Binding the loops of a pentapeptide repeat protein

How does a small protein grip a stretch of loops in which aromatic and aliphatic side chains lie among charges and exposed backbone? It has to cover the greasy groups while leaving the polar ones with hydrogen-bond partners. Here the target is a pentapeptide repeat family protein from unclassified Kyanoviridae, and its partner is a 93-residue minibinder.

Target sequence: MKRKINGKKYYIEPNTNLRDVDLQGANLEDAILQNADLRRSNLRNVNFRRANLRGAILRGVNFYCADLRRADLRNADLRGADLRNASLQDANFEGANLRGAFWDYANVVGTILHVESY

Starting binder: MKKRYLMPANLKDGKVGMALIFEKKGDKYLLVSIGSELFKEFLEENPEIKEALKKEISLEEIKKYQEEAAKFLKEKKGLEVKLYFPPLEYNEN

Computed backbone of the complex, before any changes:
Amino acid sequence: MKRKINGKKYYIEPNTNLRDVDLQGANLEDAILQNADLRRSNLRNVNFRRANLRGAILRGVNFYCADLRRADLRNADLRGADLRNASLQDANFEGANLRGAFWDYANVVGTILHVESY
Amino acid sequence: MKKRYLMPANLKDGKVGMALIFEKKGDKYLLVSIGSELFKEFLEENPEIKEALKKEISLEEIKKYQEEAAKFLKEKKGLEVKLYFPPLEYNEN
Repeated sequence: MKRKINGKKYYIEPNTNLRDVDLQGANLEDAILQNADLRRSNLRNVNFRRANLRGAILRGVNFYCADLRRADLRNADLRGADLRNASLQDANFEGANLRGAFWDYANVVGTILHVESY
Repeated sequence: MKKRYLMPANLKDGKVGMALIFEKKGDKYLLVSIGSELFKEFLEENPEIKEALKKEISLEEIKKYQEEAAKFLKEKKGLEVKLYFPPLEYNEN
């Protein structure tokens, strides 16, 4: 699906190539981005609520202050991602690769990163 | 599929204070990821712990180091974190 973001057109669809793009502040709520390649993209303050990011390649992405509530991140590759201050409530990280990612001050209630559910 | 072991330390409001991810090697653990800039600051002040975490270490050693890091966060940053043991297991593809 083509979308205009910050004056540029992007394909927001499964398997799309969105490497090294600047989508800061974009509204991508409910976006279908399974297996999309977003490596090293600037996604600061992006709205990814309920987005389907299953299997997405998210290495080195900047998710600072992003809204990922209820996003599906199963099997996503998040190596080196910056998730600091992100809203991650109820996001699904099953199978995700979190090596080198950092998420200080991220809200992780309802995820595998939250201890009080045991 | 690889099994990972998460050692979270969360702030009162459910936000992450520290997060460490380990791989299990028999009865010991190898640090794979430090998901926390706050924990990295702790290690800068505790180089002996930084070196120890490069090796396979016991769960008791991990608990000790996280408790020391929690004390550091309280004293230096005014942050209180809740520690969880035993580790949370999750699968990584």

All structures and binding outcomes here are computed, not measured. Each step mutates the best design so far and is compared with it. Residues belong to the binder unless marked as the target's.

Step 1. Does p.Ile21Val make the binder stick better?

Prediction: No, binding worsens. Ile21, on strand 2, rests against target Trp103. With valine, one carbon shorter, no reliable pose emerges, so there are no new contacts to explain the loss. Isoleucine stays.

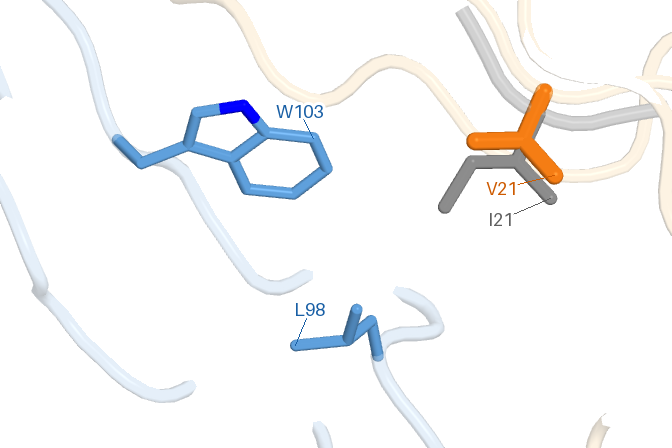
p.Ile21Val near target Leu98 and Trp103, with the old side chain gray, the new one orange and target residues blue. In every panel, a dashed line is a polar contact in that particular model; the text counts only contacts that most of the models share.

Step 2. Tighter or looser binding after p.Glu37Leu?

Prediction: Tighter. Glu37, in helix 1, touches target Phe102 and hydrogen-bonds through its backbone to target Asp104. Leucine keeps both interactions and also lies against target Arg84. A nonpolar side chain probably suits the neighboring ring better than a carboxylate does. The mutation is carried forward.

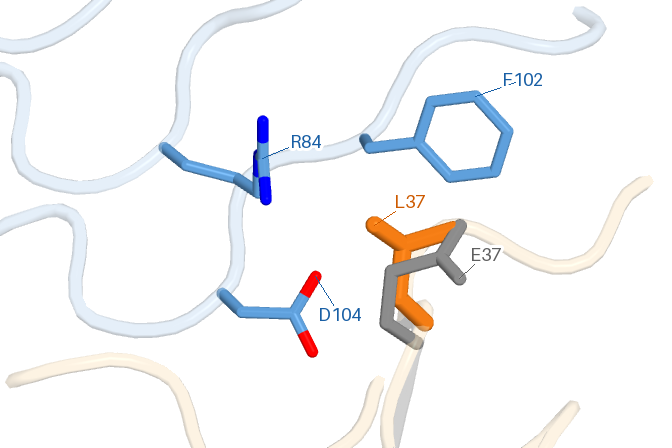
p.Glu37Leu with target Arg84, Phe102 and Asp104.

Step 3. Is the p.Ala19Val variant better, worse or a tie?

Prediction: Better. On strand 2, alanine meets only target Trp103, whereas valine also reaches target Leu113, plausibly filling space between them. Leu6, Pro8 and Asn10 gain contacts around target Ile112 and Leu113, although Ile21 leaves target Trp103. Valine is kept.

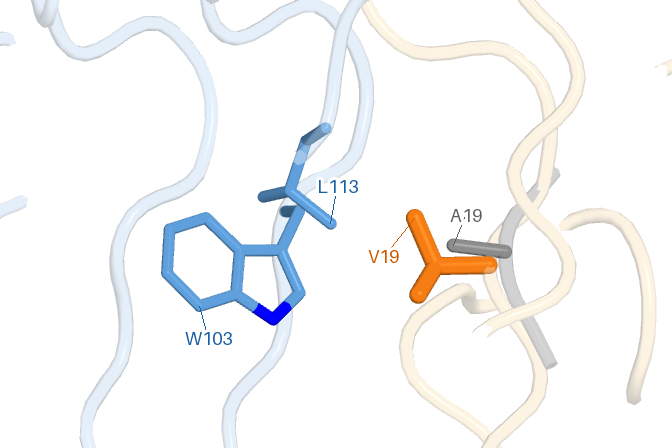
p.Ala19Val with target Trp103 and Leu113.

Step 4. Does p.Gly35Ile improve binding?

Prediction: No, it makes binding much worse. This loop glycine forms a backbone hydrogen bond with target Trp103. Isoleucine preserves it and adds packing against target Leu98, Arg99 and Trp103, but Val19 loses that tryptophan, and Val32 and Tyr90 lose hydrogen bonds. The added bulk seems to disturb the surrounding fit, and glycine stays.

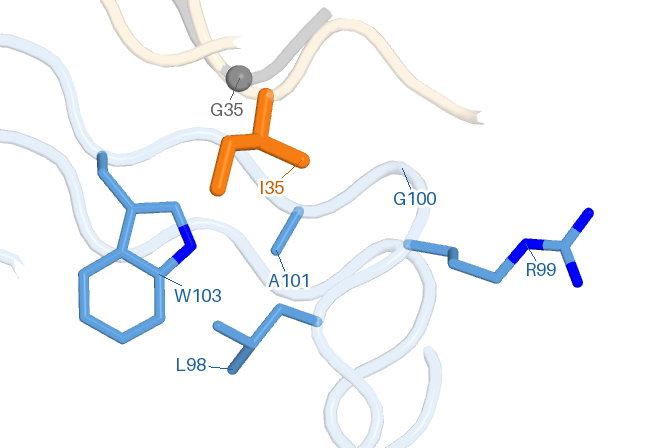
p.Gly35Ile with target Leu98, Arg99 and Trp103.

Step 5. Tighter or looser after p.Gly35Ser/p.Leu37Glu/p.Ile62Val?

Prediction: Much looser. Ser35 adds a hydrogen bond to the backbone of target Ala101, while Glu37 gives up leucine's packing against target Arg84 and Asp104. Position 62, in helix 3, has no lasting target contact in either form. Undoing step 2 probably contributes, but the effects cannot be separated. The set is dropped.

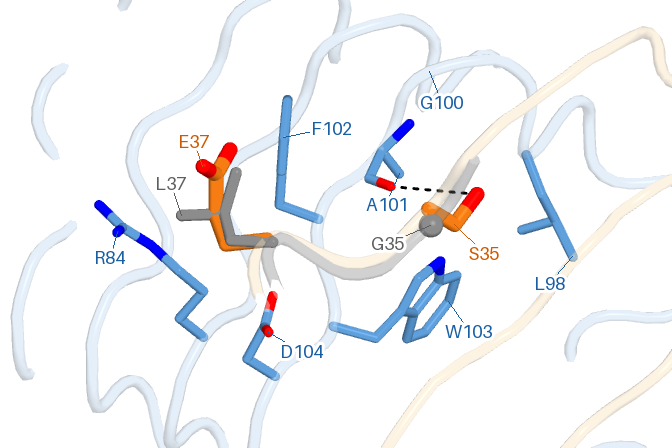
p.Gly35Ser/p.Leu37Glu with target Arg84, Ala101, Trp103 and Asp104.

Step 6. Better, worse or a tie for p.Val16Ile?

Prediction: Worse. Both residues, on strand 2, sit against target Trp103 and Val108 and pair with the backbone of target Tyr105 and Ala106. Val19, however, loses target Leu113, suggesting that the extra carbon nudges an already snug cluster. Valine stays.

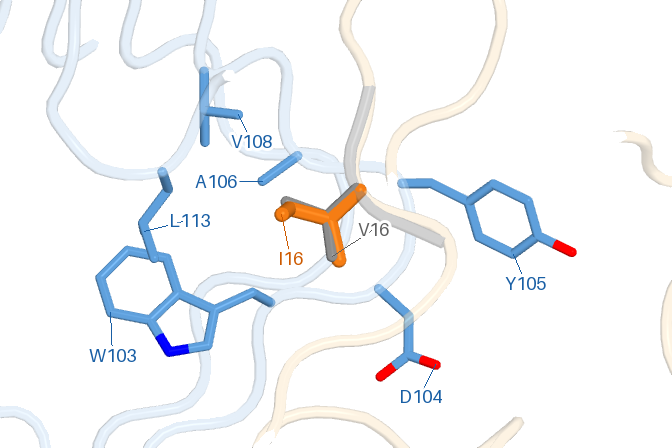
p.Val16Ile with target Trp103, Val108 and Leu113.

Step 7. Does p.Leu37Pro help the binder hold on?

Prediction: No, binding is far worse. Leu37 touches target Arg84, Phe102 and Asp104, whereas the proline variant cannot be placed with confidence. Proline has no amide hydrogen, so a likely cause is loss of the backbone hydrogen bond to target Asp104. Leucine remains.

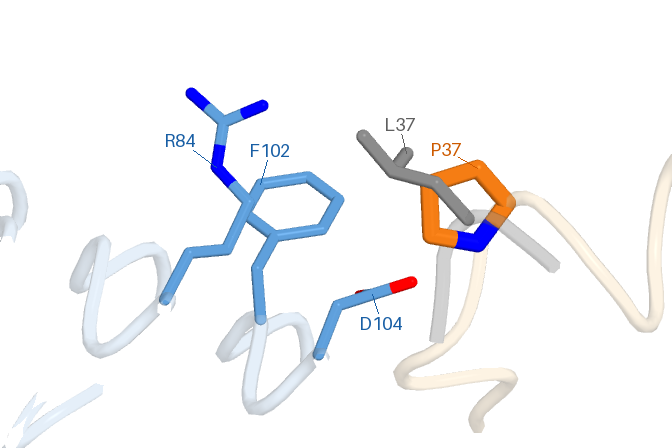
p.Leu37Pro with target Arg84, Phe102 and Asp104.

Step 8. Is binding tighter or looser with p.Glu92Leu?

Prediction: Far looser. Glu92, on strand 5, touches and hydrogen-bonds to target Asn97. Leucine instead meets target Leu98 and Ile112. Tyr90 and Asn93 find new partners, while Leu6, Pro8 and Asn10 lose packing. Removing the polar anchor may let this strand shift at the expense of strand 1. Glutamate stays.

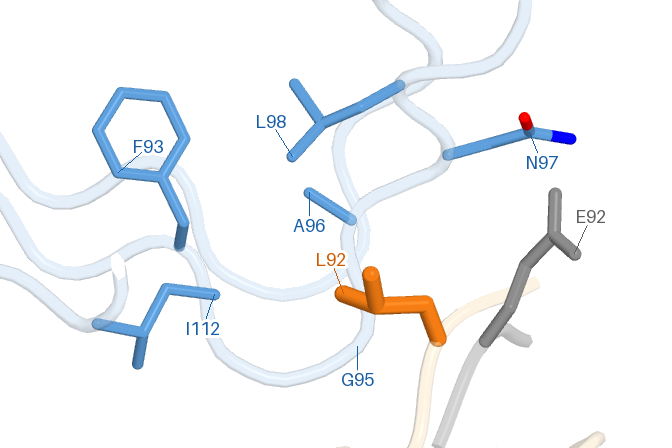
p.Glu92Leu with target Asn97, Leu98 and Ile112.

Step 9. Which describes p.Gly17Phe: better, worse or tie?

Prediction: Worse, by a wide margin. This strand 2 position only grazes target Asp104 before and after, and Ser36 gains a hydrogen bond to that aspartate. The contacts do not explain the loss, though a large ring might strain the binder's own fold. Glycine is retained.

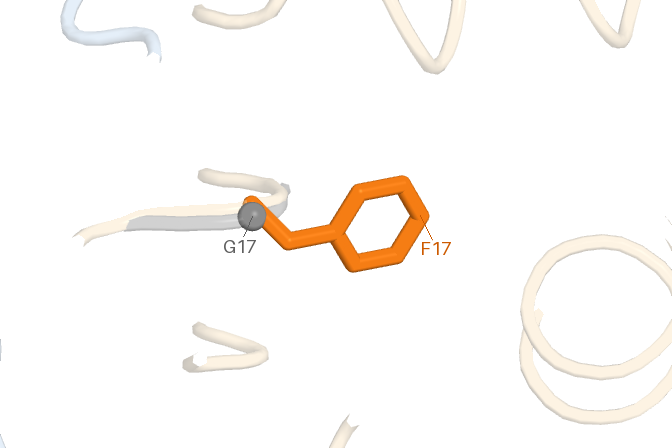
p.Gly17Phe, with no target residue near enough to draw.

Step 10. Does p.Pro8Phe make the binder stick better?

Prediction: Yes, it improves binding. Both side chains lie against target Leu113. Val32 gains target Arg99, while Leu6, Asn10 and Val19 lose some packing, so the contacts give no simple explanation. Phenylalanine may cover the leucine better, or suit strand 1 better than proline does. It is carried forward.

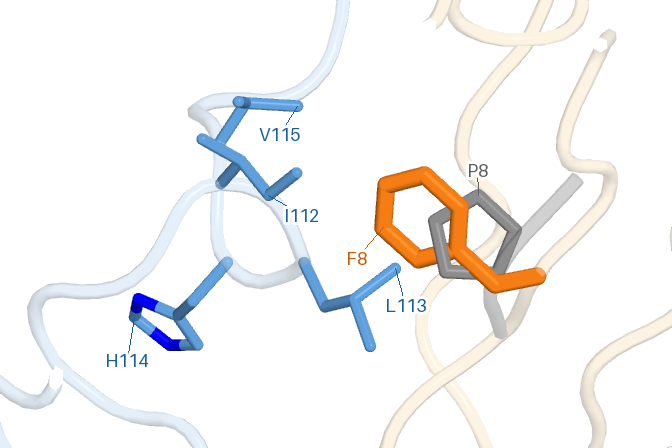
p.Pro8Phe with target Ile112, Leu113, His114 and Val115.

Step 11. Tighter or looser after p.Asn93Leu?

Prediction: Much looser. The binder's terminal residue still touches target Asn75 and Gly95 and keeps its backbone bond to the glycine. What disappears is the side-chain hydrogen bond to target Asn75, which nonpolar contact apparently cannot replace. Asparagine stays.

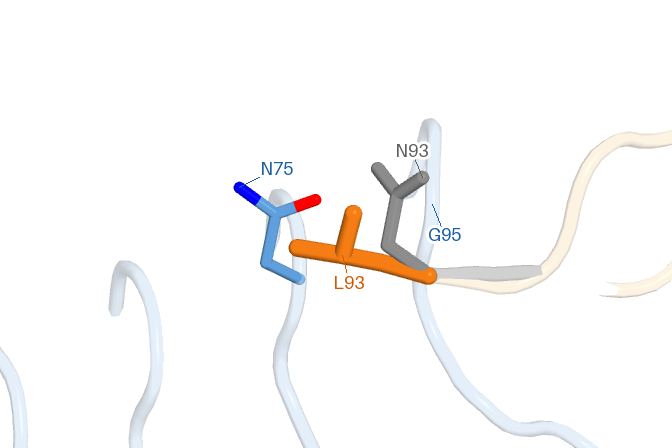
p.Asn93Leu with target Asn75 and Gly95.

Step 12. Is p.Leu6Ile/p.Leu38Phe/p.Tyr84Leu better, worse or a tie?

Prediction: Far worse. Ile6 makes fuller contact with target Leu113. Phe38 still meets target Tyr105 but loses the backbone hydrogen bond to target Asp104. On strand 4, Leu84 trades tyrosine's interactions with target His114 and Val115 for target Tyr118. No single mutation can be blamed, and none is kept.

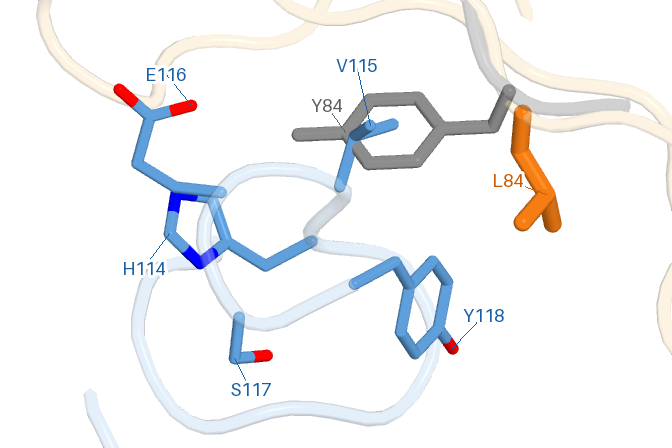
p.Tyr84Leu with target His114, Val115 and Tyr118.

Step 13. Does p.Leu6Met strengthen binding?

Prediction: No, it weakens it. Leu6, on strand 1, only brushes target Leu98 and Leu113. Methionine settles against the latter, but Val19 loses target Trp103, possibly the more valuable contact. Leucine remains.

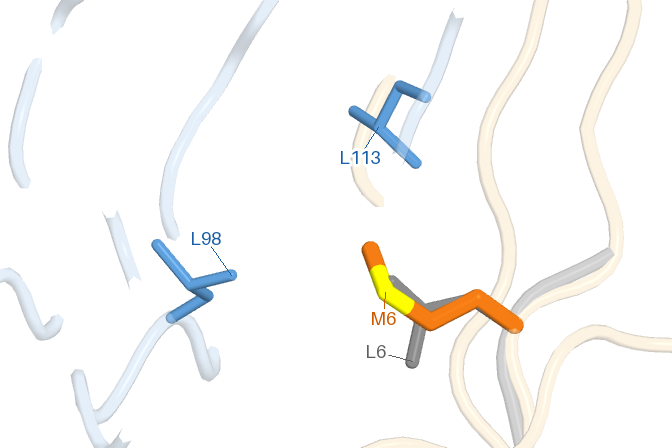
p.Leu6Met with target Leu98 and Leu113.

Step 14. Tighter or looser with p.Leu11Met?

Prediction: Neither, really. At this strand 1 position, either side chain leans on target Tyr105. The two are similar in size and both nonpolar, so they presumably serve the ring equally well. The best design so far keeps leucine.

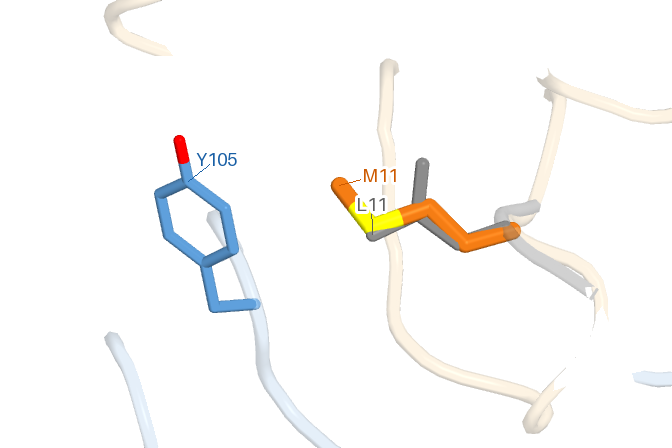
p.Leu11Met with target Tyr105.

Step 15. Better, worse or a tie for p.Phe8Trp?

Prediction: Much worse. Tryptophan still touches target Leu113 and adds a hydrogen bond to its backbone. Asn91 also gains a backbone bond to target Gly95, while Val32 loses target Arg99. These contacts hardly account for so large a drop, but the bigger ring may fit poorly. Phenylalanine stays.

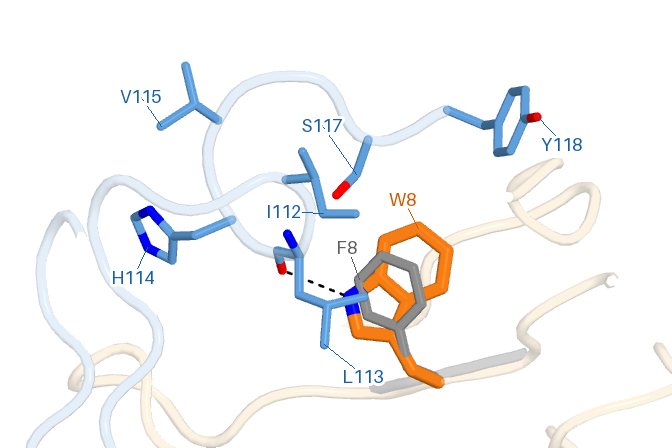
p.Phe8Trp with target Leu113, His114 and Val115.

Step 16. Does p.Phe8Leu/p.Gly14His/p.Glu92Asn improve the binder's grip?

Prediction: No, binding is far worse. Leu8 keeps target Leu113, and His14 adds contacts with target Val109 and His114 while retaining its backbone bond to target Val108. Asn92 loses the hydrogen bond to target Asn97, and nearby Leu88 and Tyr90 lose contacts too. This resembles the strand 5 disturbance of step 8, although the cause is not isolated. All three are discarded.

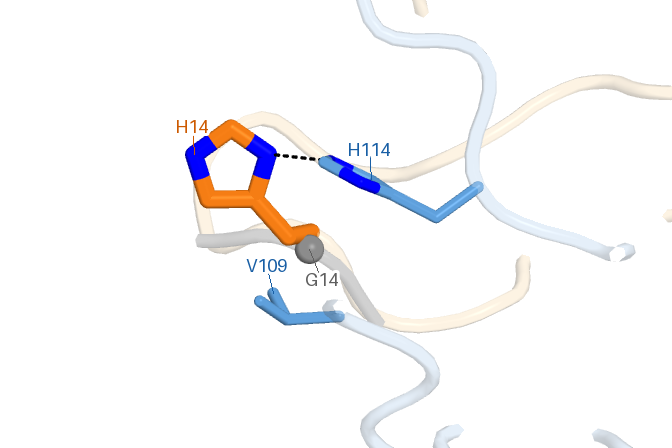
p.Gly14His with target Val109 and His114.

Step 17. Tighter or looser binding after p.Leu83Glu?

Prediction: Far looser. Leu83, on strand 4, has no persistent target contact, and glutamate merely skims target Ser117. Packing grows around target His114 and Val115, but Asn10 and Gly14 lose hydrogen bonds to the target backbone. Leucine may support the binder's fold in a way that a charged residue cannot. It stays.

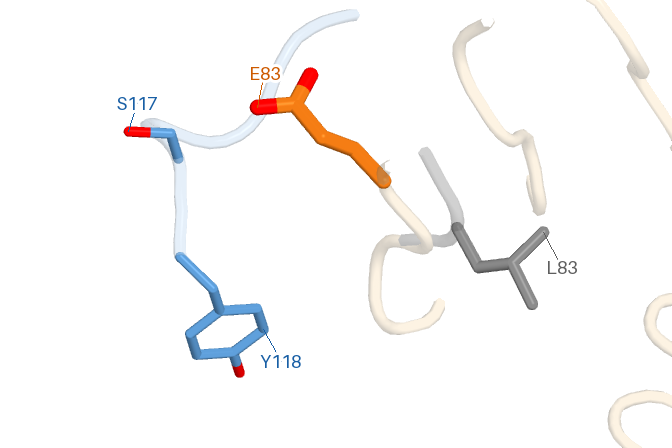
p.Leu83Glu with target Ser117 and Tyr118, the old binder overlaid on the new pose.

Step 18. Is p.Gly35Leu/p.Ser36Tyr/p.Glu92Thr better, worse or a tie?

Prediction: Much worse. Beforehand, Gly35 hydrogen-bonds to target Trp103 and Glu92 to target Asn97, while Ser36 makes only glancing contact. The variant has no trustworthy pose. Steps 4 and 8 make positions 35 and 92 plausible causes, without clearing Tyr36. The set is dropped.

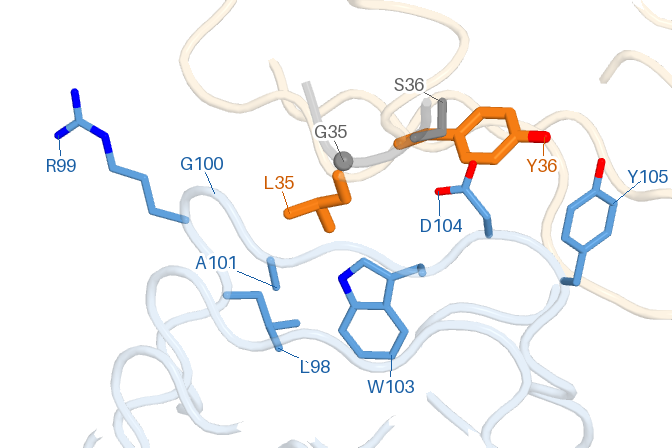
p.Gly35Leu/p.Ser36Tyr with target Leu98, Trp103 and Asp104.

Step 19. Does p.Lys40Glu/p.Tyr84Arg/p.Asn91Lys make the binder stick better?

Prediction: Yes, binding improves. Positions 40 and 91 graze target Phe102 and Gly95 respectively, before and after. Arg84 gives up tyrosine's packing and hydrogen bond and only brushes target Val115. Meanwhile Phe8 reaches that valine, and Asn10 bonds to its backbone and touches target His114. Strand 1 may be taking over space that tyrosine vacates, but credit cannot go to one mutation. All three are kept.

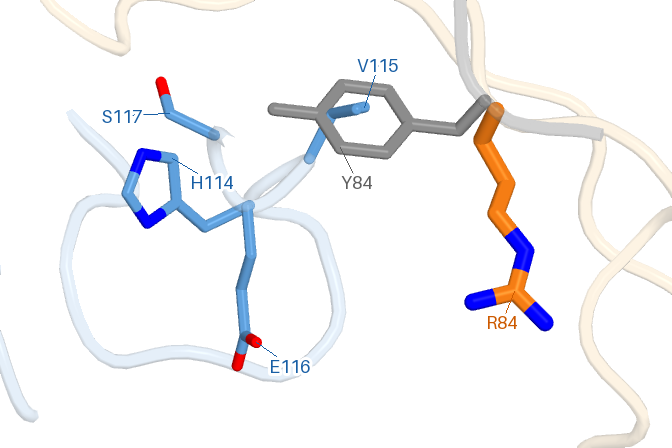
p.Tyr84Arg with target His114, Val115, Glu116 and Ser117.

The best design overall carries p.Pro8Phe/p.Ala19Val/p.Glu37Leu/p.Lys40Glu/p.Tyr84Arg/p.Asn91Lys. It is predicted to bind far better than the starting binder, with a confidently modelled interface.

Final sequence: MKKRYLMFANLKDGKVGMVLIFEKKGDKYLLVSIGSLLFEEFLEENPEIKEALKKEISLEEIKKYQEEAAKFLKEKKGLEVKLRFPPLEYKEN

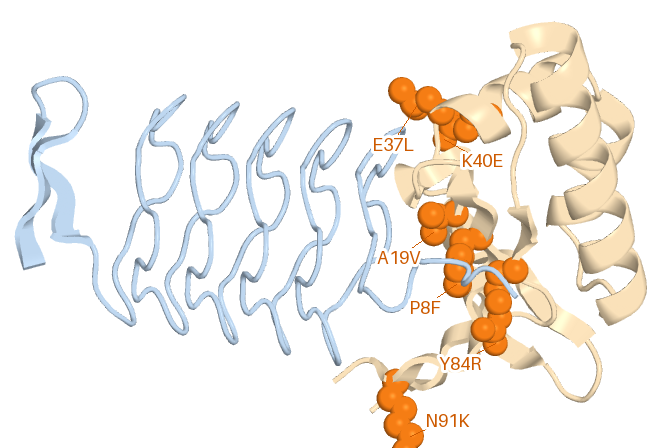
The final complex, with the target pale blue, the binder pale orange and side chains that differ from the start as orange spheres.

For this target, the predictions favor closely sized nonpolar side chains: Val16 and Val19 on target Trp103, Ile21 on target Leu98, Phe8 along target Leu113 to Val115, and Leu37 beside target Arg84 and Phe102. Leucine or methionine serves at position 11, against target Tyr105.

They also favor an intact set of hydrogen bonds. The backbones of Gly14, Val16, Gly35, Leu37 and Leu38 engage the target between Trp103 and Val108, and Asn10 and Tyr90 reach target backbone on either side of that stretch. Polar Glu92 and Asn93 pair with target Asn97 and Asn75.

The predictions argue against bulk at Gly17 or Gly35, larger residues at 8 or 16, a shorter one at 21, methionine at 6, proline at 37, glutamate at 83, and leucine at 92 or 93. A new local contact often comes with losses elsewhere, so each mutation has to be judged across the whole interface.